Designing a minibinder against a plant tRNA-binding domain-containing protein

The target is a tRNA-binding domain-containing protein from Viridiplantae: MELKVGKVLSVENHPESEKLYVEMVECGEDEPRLICSGLAPYMSKDDVLGKLVIVVANLKPRNMAGMKSNGMLLAASDAAHENVELLCAPEGAVPGERITWDGAENIEPHGVNKVAKKKIWEGVQKDLKTDATKGANWNGLPMLTSAGQCTCASLTDANVG

The starting minibinder: MRKFTREEKDELFLKWSQIWEKIMDPVFIAFGGGNDPRYWAIKKRSSRAFYKAFLEMIKELEQ

Computed backbone of the complex, before any changes:
């Protein structure tokens, strides 16, 4: 599994779905990624535009209402799925940097990346949560950037997906 | 030289992007709306170009 910081460069309505936005996301790669997100019922375009978001970068591209989406933006949601908030990197995080967990640098999960495409994403998602400080954690380990832990705006003890 | 705060930069970027989206509306229409993949290819390239131009503008103003 590979998570990257991205900067949302543009947000538009999806031409075929009222529930989807189309985002162009700068991830420090050869070109920005086109990502479709299900955020339209929950967040305005201005709430998404310009944000430092967390991109699931090594997923197989998905067809979403006729458009090929090249990644997924992580968001926190409450149990009722009535409130959804983007997970964001703190100020100073660099678009394109990978999310780390303390002590994981030398044990880079390359094998996990291969397995995550088929099995581990569902398992990883179960362990992705916000804590009492609104900080994002994987299996209790803080999700870190060079500028600190990823957070959401207000949802504590929420699922991340 | 005066540095912009993060909040000022975020507000400027939002306004920058909103204006550019309005300028791009005729291009969107000319390509048949969001159903033409050529529009999204252009949008992908232009979004990075506009971001770099924004960053250069801020850098110049802060010097």
């Amino acid at each position: 599994m590979e998570l990257k910081v991205g900067k949302v460069l543009s947000v538009e309505n999806h031409p075929e779905s009222e529930k989807l936005y189309v985002e162009m996301v700068e991830c420090g790669e050869d070109e920005p990624r086109l990502i479709c997100s299900g955020l339209a019922p929950y967040m305005s375009k201005d709430d998404v535009l310009g944000k430092l978001v967390i991109v699931v970068a090594n997923l197989k591209p998905r067809n979403m209402a006729g458009m090929k989406s090249n990644g997924m933006l992580l968001a926190a949601s409450d149990a009722a799925h009535e409130n959804v908030e983007l997970l964001c990197a703190p100020e100073g995080a660099v678009p394109g940097e990978r999310i780390t967990w303390d002590g994981a640098e030398n044990i880079e999960p390359h094998g996990v990346n291969k397995v995550a495409k088929k099995k581990i994403w569902e398992g990883v998602q179960k362990d992705l949560k916000t804590d009492a400080t609104k900080g994002a954690n994987w299996n209790g380990l803080p999700m870190l950037t060079s500028a600190g832990q990823c957070t959401c705006a207000s949802l504590t003890d929420a699922n991340v997906g | 030289m005066r540095k912009f705060t993060r909040e000022e930069k975020d507000e400027l970027f939002l306004k920058w992007s909103q204006i550019w989206e309005k300028i791009m509306d005729p291009v969107f229409i000319a390509f048949g709306g969001g159903n033409d993949p050529r529009y999204w290819a252009i949008k992908k390239r232009s979004s990075r170009a506009f971001y770099k131009a924004f960053l250069e503008m801020i850098k110049e103003l802060e010097q």

All structures here are predictions, and each effect on binding is computed from the predicted interface rather than measured.

Round 1. The swap is K43->R, in the binder's second helix, where lysine forms a salt bridge with target E12 and rests on M24. The modelled interaction is essentially unchanged. Arginine keeps both contacts, so either positive side chain seems to serve. The starting design remains the parent.

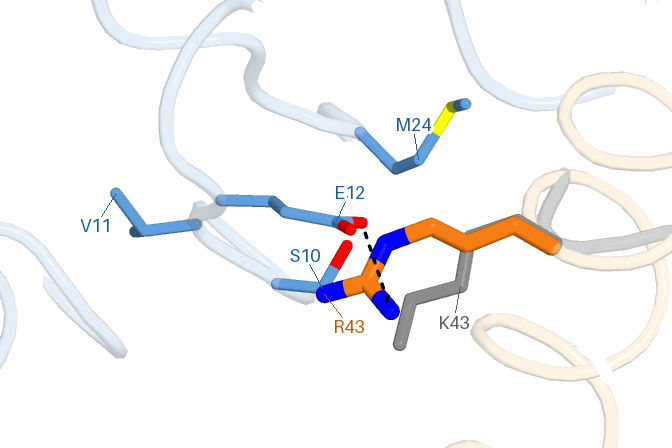
K43->R beside target E12 and M24, with the old side chain gray, the new one orange and target residues blue. The close-ups each come from a single predicted structure, whose polar contacts are dashed; some don't hold up in repeat predictions, and the text doesn't count them.

Round 2. F50->M replaces a second-helix phenylalanine that has no consistent target contact. The modelled interaction gets stronger, making this the parent. Methionine reaches target L9, as does binder F13 now. A flexible chain probably settles against this hydrophobic strand residue more easily than a rigid ring.

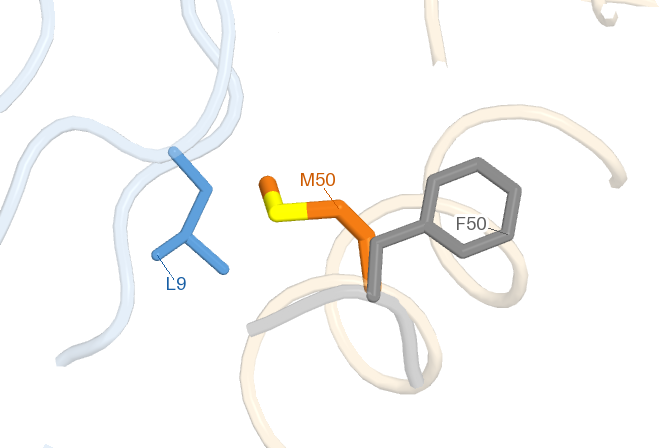
F50->M with target L9.

Round 3. In L14->V/E21->P/R48->E, the old leucine touches target L49 and the glutamate sits near the like-charged target E12. The arginine pairs with target E26, hydrogen-bonds to the E29 and D30 backbone, and lies against E31 and P32. The modelled interaction is much weaker. V14 only grazes L49, P21 has no lasting contact, and E48 keeps just P32. Both a proline within a helix and a negative charge facing an acidic loop are plausible causes.

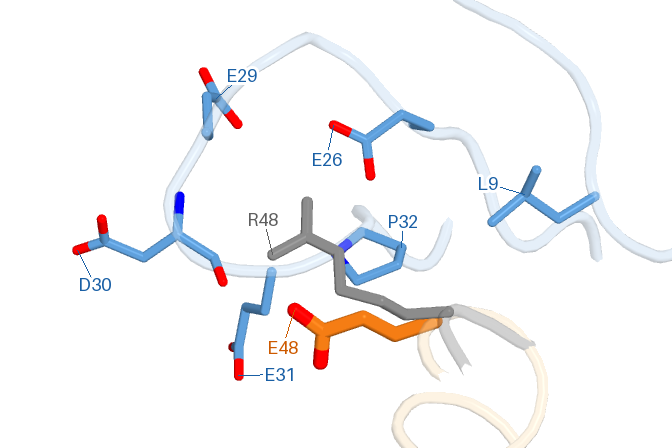
R48->E with target E26, E29, D30, E31 and P32.

Round 4. K44->Y/R48->V changes that same arginine and a lysine that lies across target M24, E31 and P32, forming a salt bridge with E31. The modelled interaction weakens sharply, and the binder cannot be placed reliably. Removing both positive charges from beside the acidic loop may be responsible.

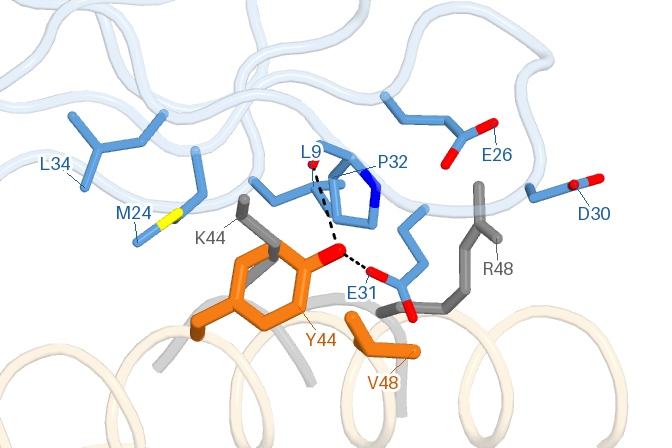
K44->Y/R48->V with target M24, E26, E31 and P32.

Round 5. K44->W/R48->H again replaces the partners of target E31 and E26. The modelled interaction gets weaker. W44 preserves the lysine's packing and hydrogen-bonds to the target's P32 backbone, while H48 touches only P32. Both salt bridges are gone, and the new hydrogen bond apparently cannot make up for that.

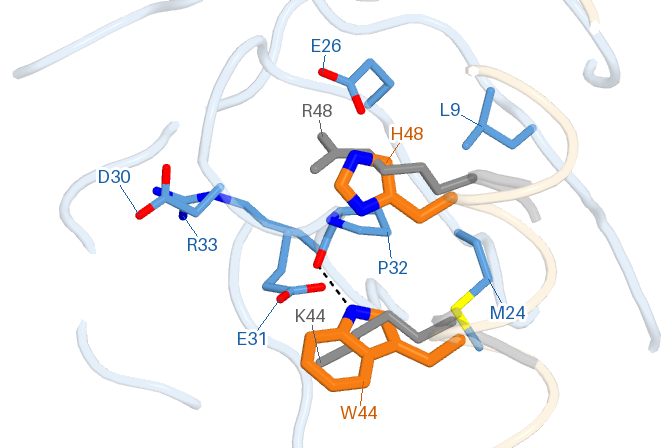
K44->W/R48->H with target M24, E26, E31 and P32.

Round 6. F13->Y/K43->W alters a first-helix phenylalanine nestled against target K7, L9, L49 and G50, plus the lysine paired with target E12. The result is a far weaker modelled interaction, with no dependable placement. Tryptophan cannot form the salt bridge, and tyrosine brings a hydroxyl into a largely nonpolar patch; either could matter.

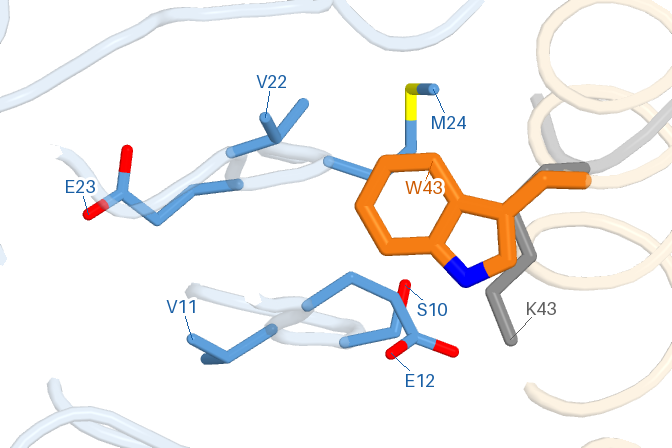
K43->W with target S10, E12, V22 and M24.

Round 7. Y51->W enlarges a second-helix ring that lies on target K7, L9 and E26. The modelled interaction holds about level, and the parent stays. Tryptophan touches the same residues, suggesting that a broad aromatic face matters more than tyrosine's hydroxyl.

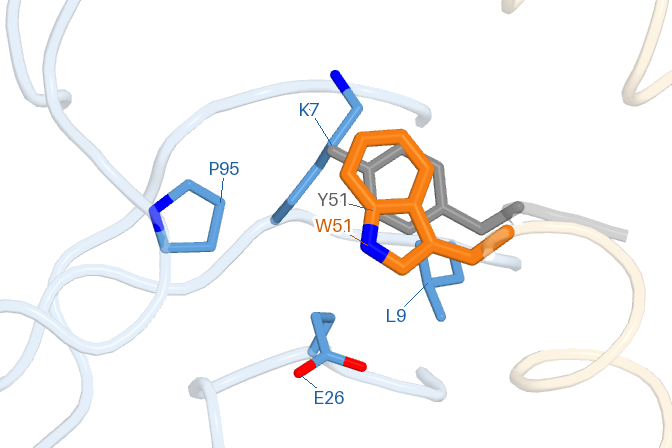
Y51->W with target K7, L9, E26 and P95.

Round 8. W40->V/K44->Y replaces the tryptophan spanning target E12, V22, M24, L34 and M67, and the lysine paired with target E31. The modelled interaction becomes much weaker, leaving the binder's position uncertain. Valine is probably too small to cover that hydrophobic patch, though the lysine swap could account for the loss by itself.

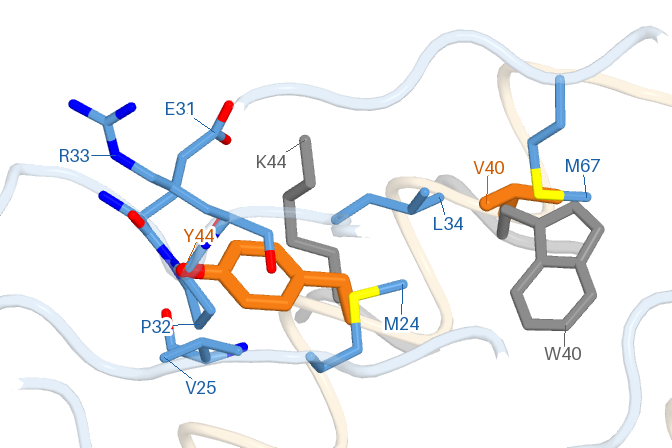
W40->V/K44->Y overlaid on the parent's pose, with target M24, E31, L34 and M67.

Round 9. In S17->Y/Y39->N, the first-helix serine only brushes target L9 and L49, while the second-helix tyrosine leans on target E12 and hydrogen-bonds to it. A large weakening of the modelled interaction follows, and no trustworthy arrangement emerges. Y17 may crowd the target, or N39 may fall short of E12.

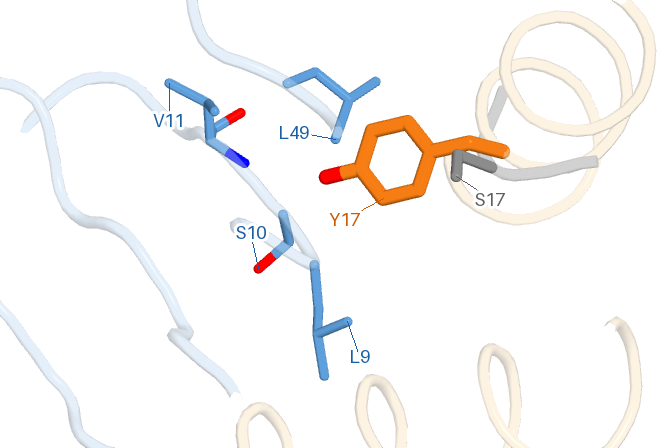
S17->Y overlaid on the parent's pose, with target L9, S10, V11 and L49.

Round 10. F13->Y/Q18->G/K44->E changes the ring beside target L9 and L49, a glutamine grazing target D46, and the partner of target E31. The modelled interaction is far weaker. Y13 hydrogen-bonds to the L9 backbone but loses its packing on K7 and L9, and G18 makes no lasting contact. E44 now faces the like-charged E31. Repulsion is a likely contributor, and glycine may also loosen the first helix.

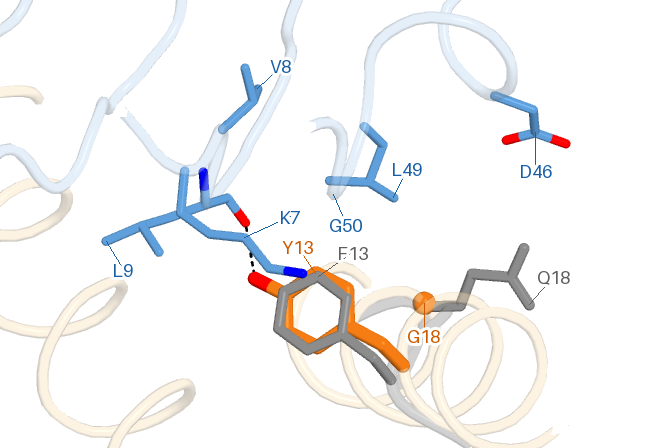
F13->Y/Q18->G with target K7, L9, D46, L49 and G50.

Round 11. Y51->D swaps the ring covering target K7, L9 and E26. The modelled interaction gets much weaker, with no credible docking. Since tryptophan is tolerated here, aspartate probably offers too little surface for L9, while also bringing a negative charge near E26.

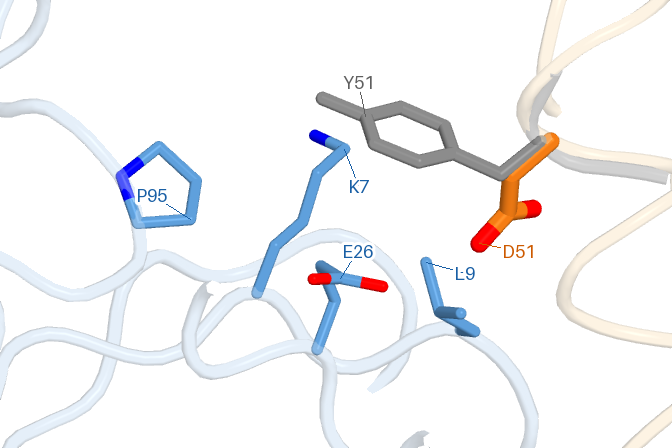
Y51->D overlaid on the parent's pose, with target K7, L9 and E26.

Round 12. K43->I/K44->Y replaces the neighboring lysines that flank target M24 and pair with E12 and E31. The modelled interaction weakens greatly, and the binder's placement is unreliable. Neither replacement can form a salt bridge, which suggests that nonpolar surface alone does not satisfy this region.

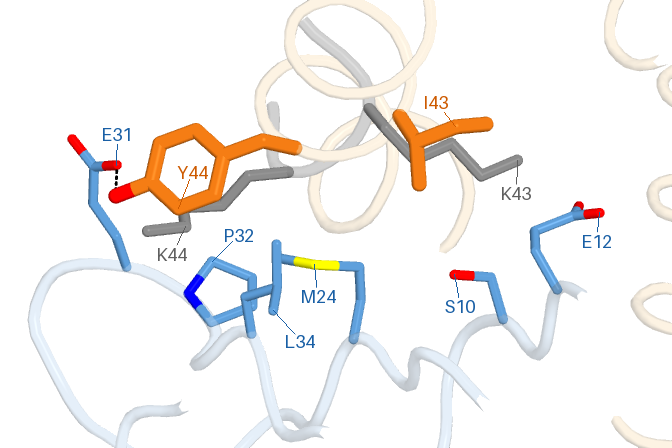
K43->I/K44->Y with target E12, M24, E31 and P32.

Round 13. Y39->L/M50->L changes the tyrosine bonded to target E12 and the methionine touching target L9. This gives a much weaker modelled interaction and no convincing complex. Leucine cannot supply the hydrogen bond at 39, and its branching may fit poorly at 50; the effects cannot be separated.

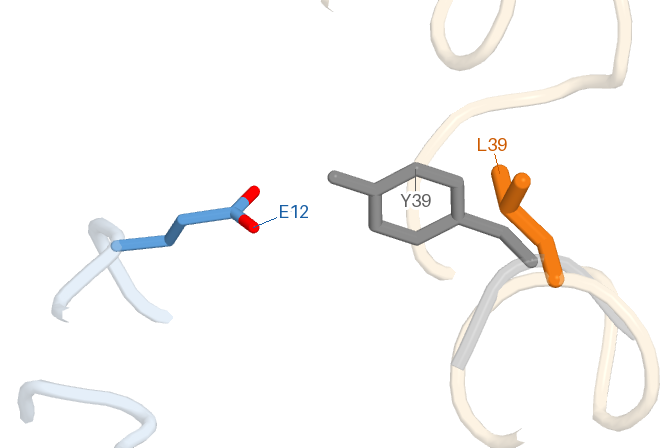
Y39->L overlaid on the parent's pose, with target E12.

Round 14. K44->Y now comes alone, replacing the lysine on target M24, E31 and P32. The modelled interaction is far weaker. Tyrosine touches M24, P32 and L34 but lets go of E31, pointing to the lost salt bridge as a cause. This swap could be enough to explain rounds 4, 8 and 12, so those say little about its companions.

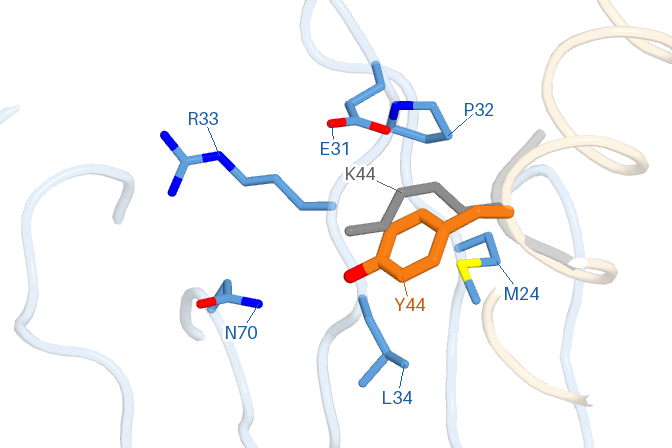
K44->Y with target M24, E31, P32 and L34.

Round 15. E21->R/F28->L/W40->H changes a glutamate near target E12, a phenylalanine skimming E12, and the tryptophan over target V22, M24, L34 and M67. The modelled interaction weakens steeply, with the binder's position unresolved. Histidine's smaller, more polar ring may cover that patch poorly, but the other swaps could contribute.

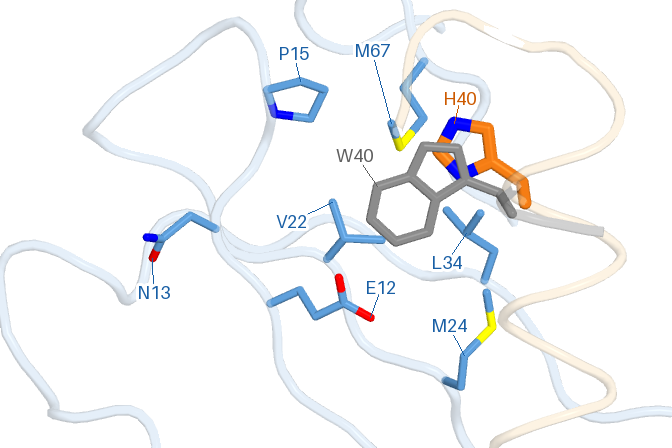
W40->H overlaid on the parent's pose, with target E12, V22, M24, L34 and M67.

Round 16. F28->R/N35->K replaces the first-helix phenylalanine skimming target E12 and a loop asparagine lightly touching target P15 and E16. The modelled interaction strengthens, and both swaps pass into the new parent. R28 forms a salt bridge with E12 and K35 with E16, although binder R48 loses its bridge to E26. Positive charge seems to suit this acidic edge, though neither swap is tested alone.

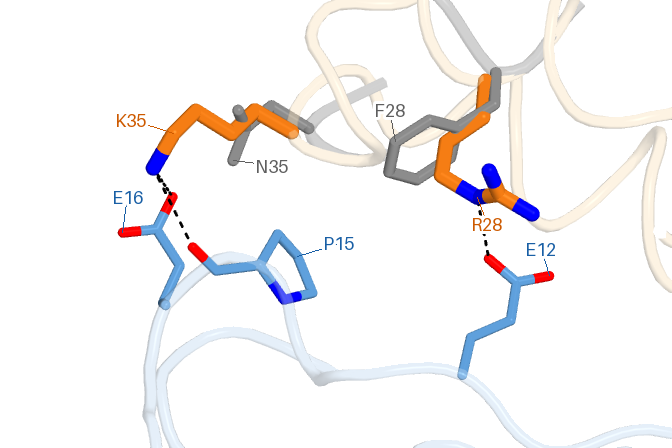
F28->R/N35->K with target E12, P15 and E16.

Round 17. P26->K changes a first-helix proline with no regular target contact. The modelled interaction comes out weaker. Lysine makes no regular contact either, and binder S17 and Q18 actually gain hydrogen bonds to the target, so the contacts do not explain the result.

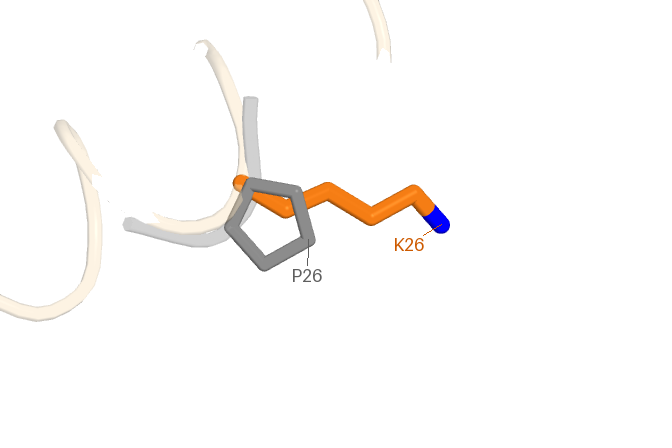
P26->K, with no target residue close enough to draw.

Round 18. In R6->Q/Q18->K/S47->A, the arginine touches target E91 and G92, the glutamine grazes target D46, and the serine rests on target L9 and M24. The modelled interaction gets stronger, and this becomes the parent. Q6 keeps E91, A47 keeps M24, and K18 forms a salt bridge with D46 while lying against L49. Binder S17 and E7 gain hydrogen bonds to target L9 and E91, respectively, while binder K35 loses its bridge to E16. The new charge pair and alanine's helix preference may both help.

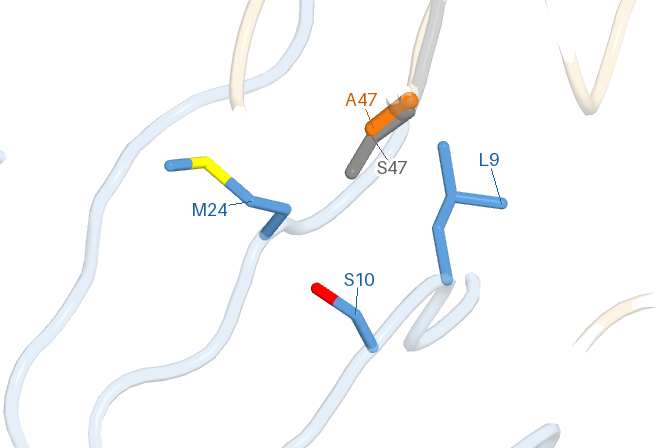
S47->A with target L9, S10 and M24.

Round 19. L14->I changes the first-helix leucine resting on target L49. There is no real change in the modelled interaction, so the parent stays. Isoleucine keeps that contact, and a similarly sized hydrophobic chain appears to do the same job.

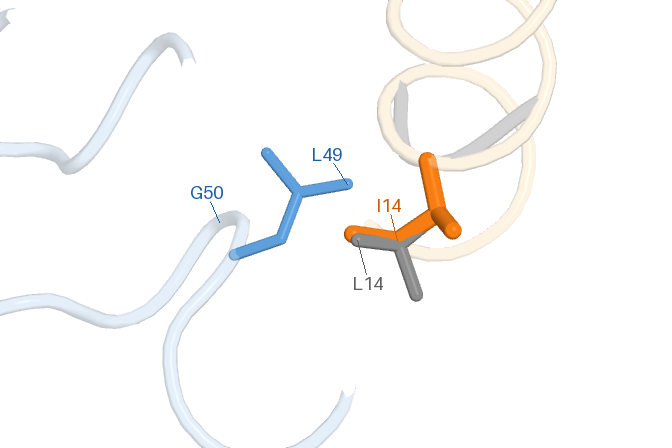
L14->I with target L49 and G50.

The best design is the round 18 parent, carrying R6->Q/Q18->K/F28->R/N35->K/S47->A/F50->M. Its modelled interaction is far stronger than the starting design's, and its interface is confidently predicted: MRKFTQEEKDELFLKWSKIWEKIMDPVRIAFGGGKDPRYWAIKKRSARAMYKAFLEMIKELEQ

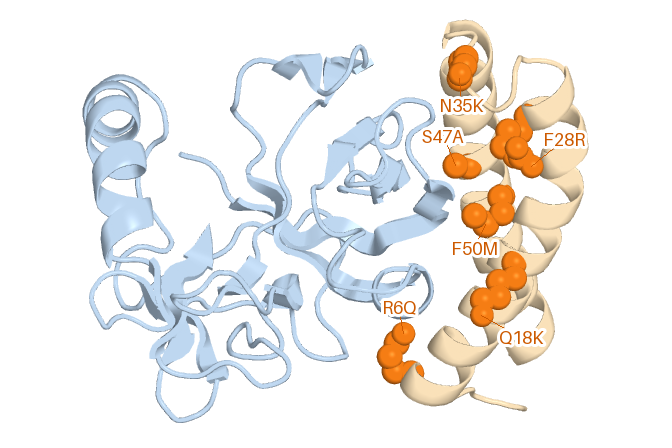
The final complex, target pale blue and binder pale orange, with side chains that differ from the start as orange spheres.

The predictions favor a binder that covers the target's hydrophobic strand residues and meets the surrounding acids with positive charge. Binder F13 and an aromatic at 51 cover target K7 and L9, leucine or isoleucine at 14 meets L49, and W40 spans V22, L34 and M67. Methionine is preferred over phenylalanine at 50, although its L9 contact is not evident in the final model. Small side chains at 17 and 47 fit against the target's L9 and M24, respectively.

Among the binder's polar positions, K44 facing target E31 has the clearest support. Lysine or arginine at 43, together with Y39, serves target E12, while R48 reaches the D30 backbone and K18 pairs with D46. R28 and K35 arrive with a predicted gain, but their salt bridges do not persist in the final model.

The predictions argue most directly against tyrosine at 44, aspartate at 51 and lysine at 26, the last showing that positive charge does not help everywhere. Shrinking W40, replacing Y39, putting acids at 44 or 48, and adding proline or glycine within the first helix also look unfavorable, though these were only tried alongside other swaps.